# Nanobody design against a DUF5615 domain-containing protein

Target, a DUF5615 domain-containing protein from the PVC group: MKKVLIDECLPRRLIRDLHHYHVSTVPQRGWAGKKDSELLELASAEFDVFVTLDSNLAFQQNVSLLSLGIVVMHVKSSRYESLQPLIPSLVSTIENSVPGTVSDIG

Starting nanobody (both chains numbered sequentially): QVQLVESGGGSVQPGESLRLSCQASGRDFSLYQIAWYRQAPGKQRELVARIARSGRASYGDSAWGRFTISRDNTRNTVYLQMTSLNVEDTAVYYCNGERWDEDDLDYDEDYWGRGTQVTVSS

In silico complex, binder last:
């Protein structure tokens, strides 16, 4: 069972849609506001997948060295209602995620 | 509750910069995540940038590398610094404020400003 961390830019409601996994949010871990590099190091130590909407993060960090897979949701809106249609793709992408890679949804 | 008013829009030439402001009225501004969205004629509204309560920024596909979002909770204001503007950045820019409850996953608050026009043309 994969451990999934959801970035603070995404709505917490996503936790319910990912009930097949061990899911935490960045704020629940007390990691809100950390710099991207520090956040990814902390996440790599404890999680298998990090889910974000931030298009900058994967390009500005050296992801290939991490034991963490990153999933970027390319969305027009960060509102939960706009994310709902993408949930099936998100689940499939999390399941198939490989450490040190970036997967794109949307 | 919060009311949002955008300002700083205008007409500029390609390559120039603008800074947009989103000023909130009301209490509890520091409890809101703030985002900038934009909508060009005939296009869907799209996320430009988002700033969490913590001050951590996230950027949509159209903005990364060129735009910077920041917040000043003492002035109840969020800024969007836009650089290297091009014609494709022409749009109405909207400020959005969201607040989620820590204990209730079904709870949220969502507010929108009326927008400010940005026009990039030579």
């Amino acid at each position: 069972m994969k451990k999934v961390l959801i970035d603070e830019c995404l709505p917490r409601r996503l936790i319910r849609d990912l009930h097949h996994y061990h899911v935490s949010t960045v704020p629940q871990r007390g990691w809100a506001g950390k710099k991207d590099s520090e956040l990814l190091e902390l996440a790599s130590a404890e999680f298998d997948v990090f889910v974000t909407l931030d298009s900058n993060l994967a390009f500005q960090q050296n992801v290939s060295l991490l034991s963490l897979g990153i999933v970027v949701m390319h969305v027009k809106s960060s509102r939960y209602e706009s994310l709902q249609p993408l949930i099936p793709s998100l689940v499939s992408t999390i399941e198939n995620s490989v450490p040190g890679t970036v997967s794109d949804i949307g | 509750q919060v009311q949002l008013v955008e300002s700083g829009g205008g007409s500029v030439q390609p390559g120039e910069s603008l800074r947009l402001s989103c000023q909130a009225s009301g209490r509890d501004f520091s409890l809101y995540q703030i985002a900038w969205y934009r909508q060009a004629p005939g296009k869907q509204r799209e996320l430009v940038a988002r700033i969490a309560r913590s001050g951590r920024a996230s950027y949509g596909d159209s903005a990364w590398g060129r735009f910077t979002i920041s917040r000043d909770n003492t002035r109840n204001t969020v800024y969007l610094q836009m650089t290297s503007l091009n014609v494709e950045d022409t749009a109405v820019y909207y400020c959005n404020g969201e607040r989620w409850d820590e204990d209730d996953l079904d709870y949220d608050e969502d507010y929108w400003g009326r927008g400010t026009q940005v026009t990039v043309s030579s």

All structures and binding effects described here were computed rather than measured.

## Aromatic and polar contacts in CDR3 and CDR2

With W100F in CDR3, the binder was predicted to bind much as before. Tryptophan had rested against target L10 and P11, while phenylalanine only grazed P11, so the larger ring seemed dispensable. The starting design remained the baseline.

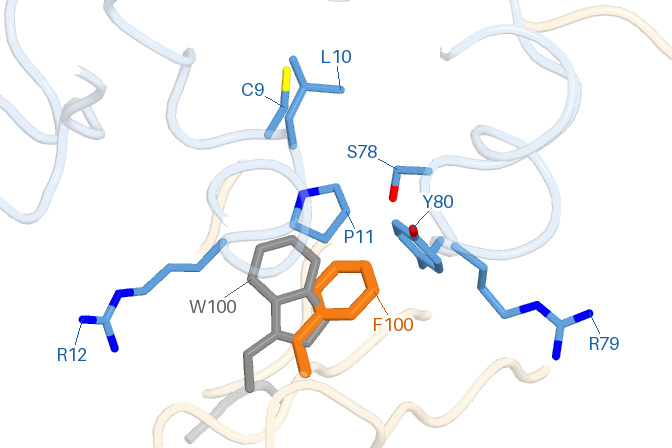
W100F near target L10 and P11, with the old side chain gray, the new one orange and target residues blue. Only one of the repeated predictions is pictured each time, with dashes for its possible hydrogen bonds; the description keeps to bonds found in a majority of the models.

For S54Y+L105F, binding was expected to fall sharply. In CDR2, tyrosine kept contact with target A32 but lost serine's hydrogen bonds to E8 and the G33 backbone. In CDR3, F105 lay against target R12, R13 and R16 without the earlier backbone hydrogen bond to R13. Either mutation could have been responsible.

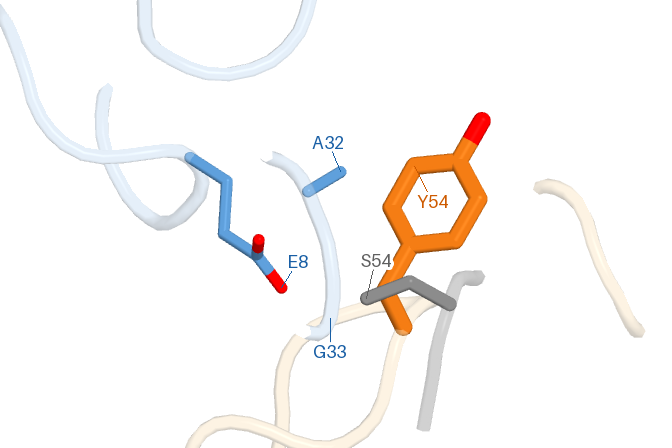
S54Y beside target E8, A32 and G33.

W100N against the baseline: the predicted advantage went to the baseline. Like phenylalanine, asparagine only brushed target P11, so the contacts did not explain the difference. A ring may cover this nonpolar patch better than a small amide.

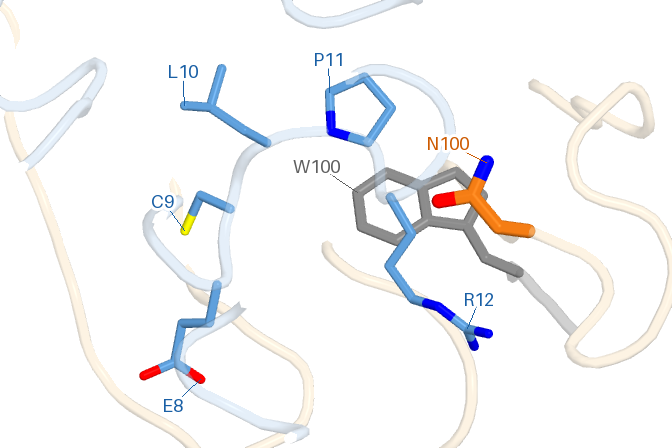
W100N near target L10 and P11.

The CDR3 mutant D106P brought no predicted gain or loss. It gave up a salt bridge to target R16 and a backbone hydrogen bond to R13. Binder D103 and D104 picked up contacts with target R12 and P27, perhaps compensating.

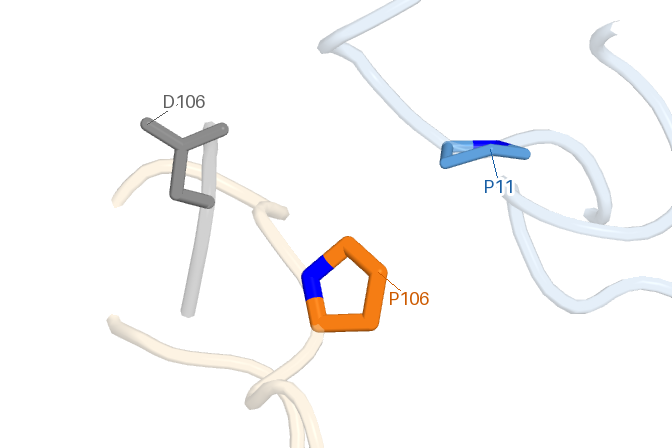
D106P near target P11, with the old binder laid onto the new pose.

With R56Y in CDR2, the binder was predicted to bind far less avidly. Arginine had formed salt bridges with target D7, E8 and D36 and hydrogen-bonded to the K34 backbone. The mutant could not be placed reliably on the target, suggesting that this acidic cluster needs a positive partner.

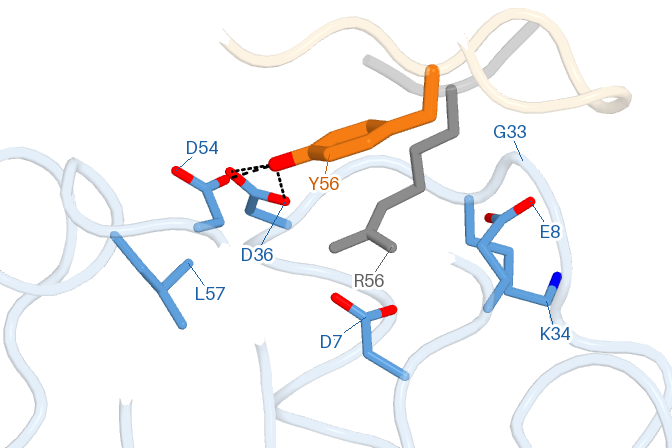
R56Y among target D7, E8, D36 and D54.

## Around target C9 and the S77–Y80 stretch

For W100H+D110E, both in CDR3, binding was expected to stay level. Histidine retained contact with target P11, while E110 kept the salt bridge to target R79 and added a hydrogen bond to S77. Binder Q33 also took over R50's hydrogen bonds to target S78 and the C9 backbone.

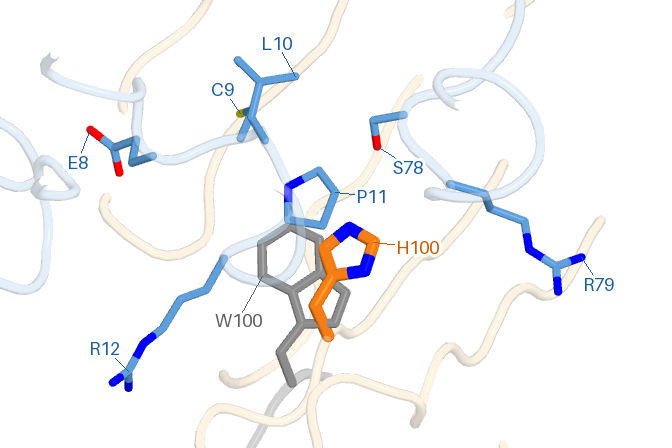
W100H near target P11 and S78.

A52L+D110E against the baseline: the predicted advantage went to the mutant, which became the new baseline. In CDR2, alanine had touched only target E8, whereas leucine also reached C9. E110 preserved the bridge to target R79. The handover from binder R50 to Q33 recurred, but it had just appeared without benefit, so leucine's extra nonpolar contact was the likelier explanation.

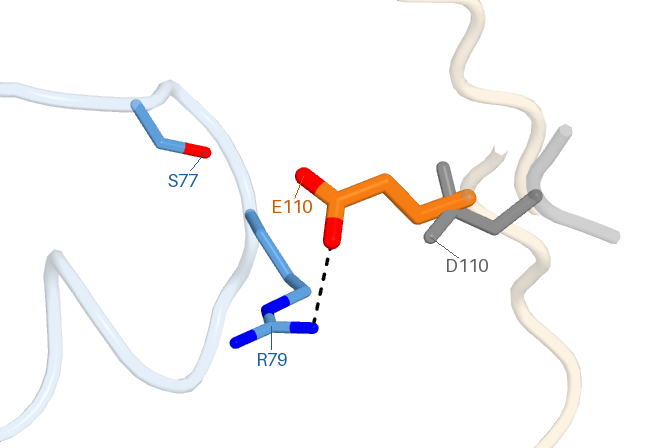
D110E beside target S77 and R79.

The CDR2 mutant R50T was dropped, with much weaker predicted binding. Arginine had only skimmed target C9, L53 and S78, and threonine made no lasting contact. However, binder Q33 lost its hold on target C9 and S78, so R50 may have supported its neighbours.

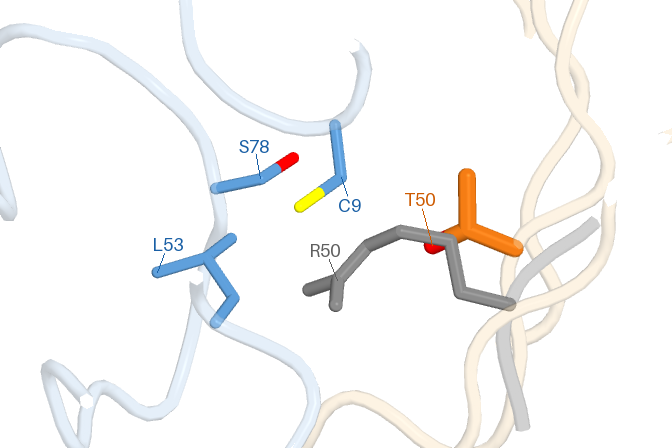
R50T near target C9, L53 and S78.

With W100H alone, the binder was predicted to bind about as well as the baseline. Histidine lost contact with target C9 and L10, kept P11 and added a hydrogen bond to S78. Again, a smaller ring appeared sufficient.

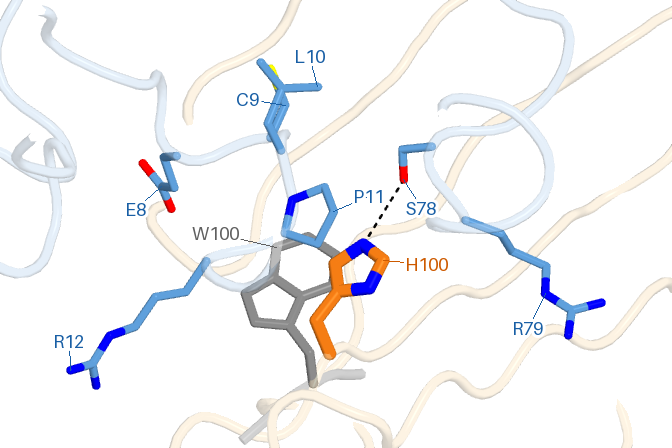
W100H near target C9, L10, P11 and S78.

For D108E in CDR3, binding was expected to increase, and this mutant became the baseline. Aspartate had scarcely reached target R79 and Y80. Glutamate, one carbon longer, lay against R79 and hydrogen-bonded to the Y80 backbone. With the charge unchanged, reach was the probable benefit.

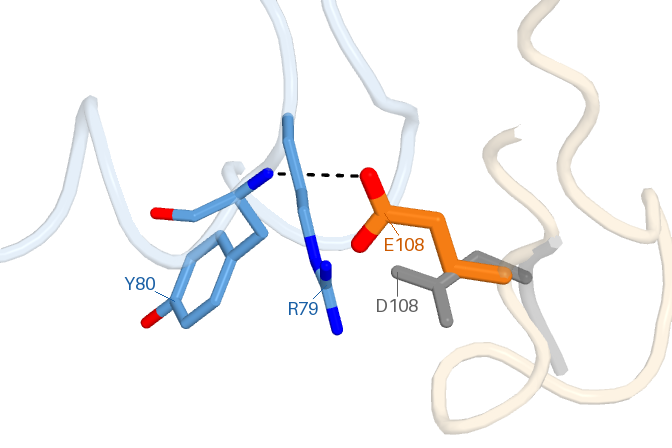
D108E beside target R79 and Y80.

## The E8 and A32 patch and the arginine-rich helix

L52F+S54R against the baseline: the predicted advantage went to the baseline. Phenylalanine touched the same target residues as leucine, E8 and C9. R54 met target A32 but lost serine's hydrogen bonds and formed no salt bridge with E8. Binder Q33 and E98 also lost hydrogen bonds, and neither mutation could be singled out.

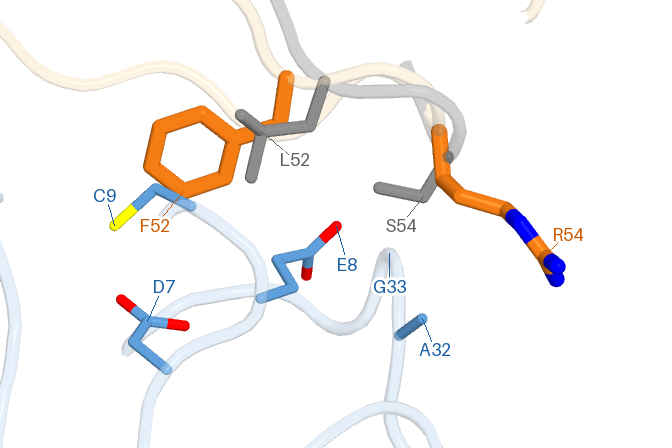
L52F+S54R near target E8, C9, A32 and G33.

The S54L+L105V mutant offered no predicted gain or loss. L54 replaced serine's hydrogen bonds with close contact against target A32 and G33. V105 retained only R12 of the target's three helical arginines. Lost hydrogen bonds at binder position 54 were therefore unlikely to explain the earlier declines alone; the size of tyrosine and arginine may have mattered.

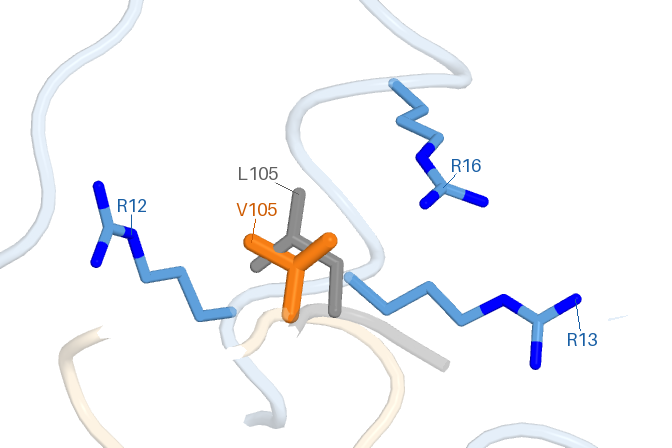
L105V facing target R12, R13 and R16.

## Between target P11 and R79

With E98H in CDR3, the binder was predicted to bind far more avidly, giving a new baseline. Glutamate had contacted target S78 and R79, with hydrogen bonds to S78 and the R79 backbone. Histidine lost the latter bond but kept the rest and reached target P11. Its ring plausibly linked two target loops, offering a flat face to proline and a polar nitrogen to serine.

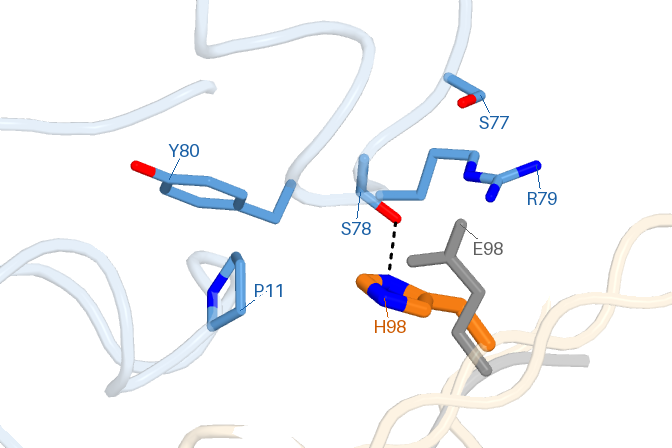
E98H among target P11, S78 and R79.

## The flanks of the interface

For Y59E+L105Q, binding was expected to decrease greatly. In CDR2, E59 still touched target N56 but lost the backbone hydrogen bond to it. Q105 only brushed target R12, where leucine had lain along R12, R13 and R16. Binder H98 also lost target P11, and W100 lost L10, suggesting a wider disturbance that could not be assigned to either mutation.

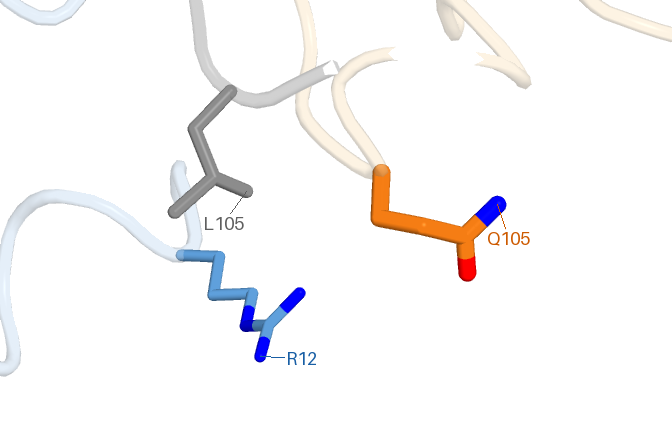
L105Q near target R12, with the old binder laid onto the new pose.

S58H against the baseline: a predicted tie. This CDR2 histidine kept serine's contact with target D54 and added C9, while binder R56 traded its salt bridge to target D54 for one to E8. An added contact did not guarantee a gain.

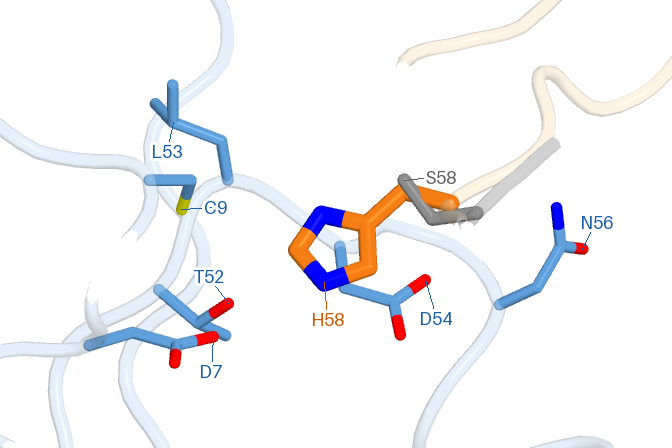
S58H near target C9 and D54.

The L52Y+L105Y mutant was likewise predicted to gain and lose nothing. Y52 retained target E8 and C9, and Y105 covered target R12, R13 and R16, adding a hydrogen bond to R12. Aromatic rings thus seemed acceptable at both positions, casting more suspicion on S54Y and S54R in the earlier pairs.

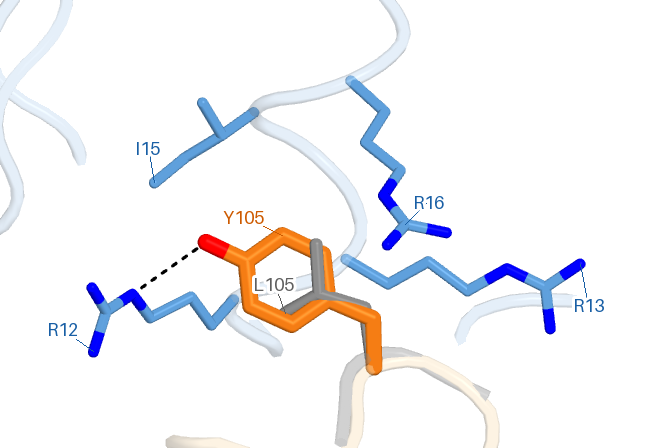
L105Y beside target R12, R13 and R16.

With the reversion E110D, the binder was predicted to bind much as before, and the baseline kept glutamate. Aspartate lost the hydrogen bond to target S77 but maintained the salt bridge to R79. This supported A52L as the main source of the gain from A52L+D110E.

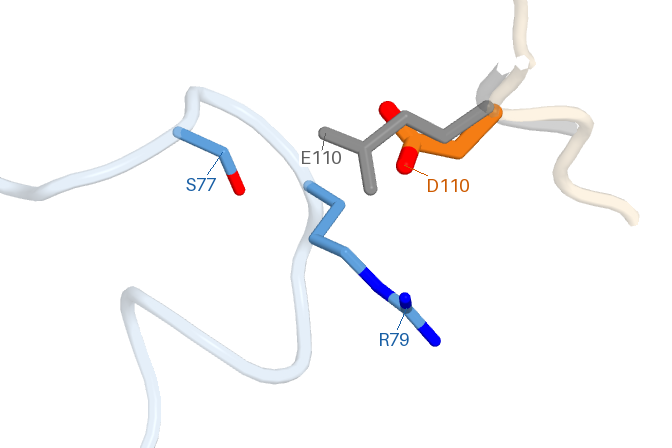
E110D beside target S77 and R79.

## What the target wants from a binder

The best design carried A52L+E98H+D108E+D110E. Its interface was modelled confidently, and it was predicted to bind far better than the starting nanobody.

Final sequence: QVQLVESGGGSVQPGESLRLSCQASGRDFSLYQIAWYRQAPGKQRELVARILRSGRASYGDSAWGRFTISRDNTRNTVYLQMTSLNVEDTAVYYCNGHRWDEDDLDYEEEYWGRGTQVTVSS

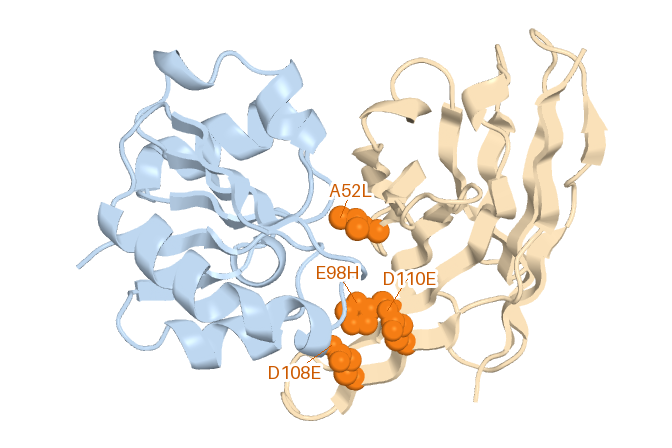
The final complex, with the target pale blue, the binder pale orange and the side chains that differ from the start as orange spheres.

The predictions favored two arginines in the binder's CDR2: R56 facing the acidic cluster around target D7, and R50, which seemed to support Q33 against target C9 and S78. At binder position 52, they favored a side chain large enough to reach target C9, such as leucine.

In CDR3, they favored histidine at 98, spanning target P11, S78 and R79, and glutamate at 108, reaching target R79 and Y80. Binder position 100 accepted tryptophan, phenylalanine or histidine over target P11, and position 110 accepted either acid opposite target R79. Binder positions 58 and 106 tolerated the substitutions tried.

The predictions argued against R56Y, R50T and W100N. Less certainly, since these were only tested in pairs, they discouraged tyrosine or arginine at binder position 54 and the combination Y59E+L105Q.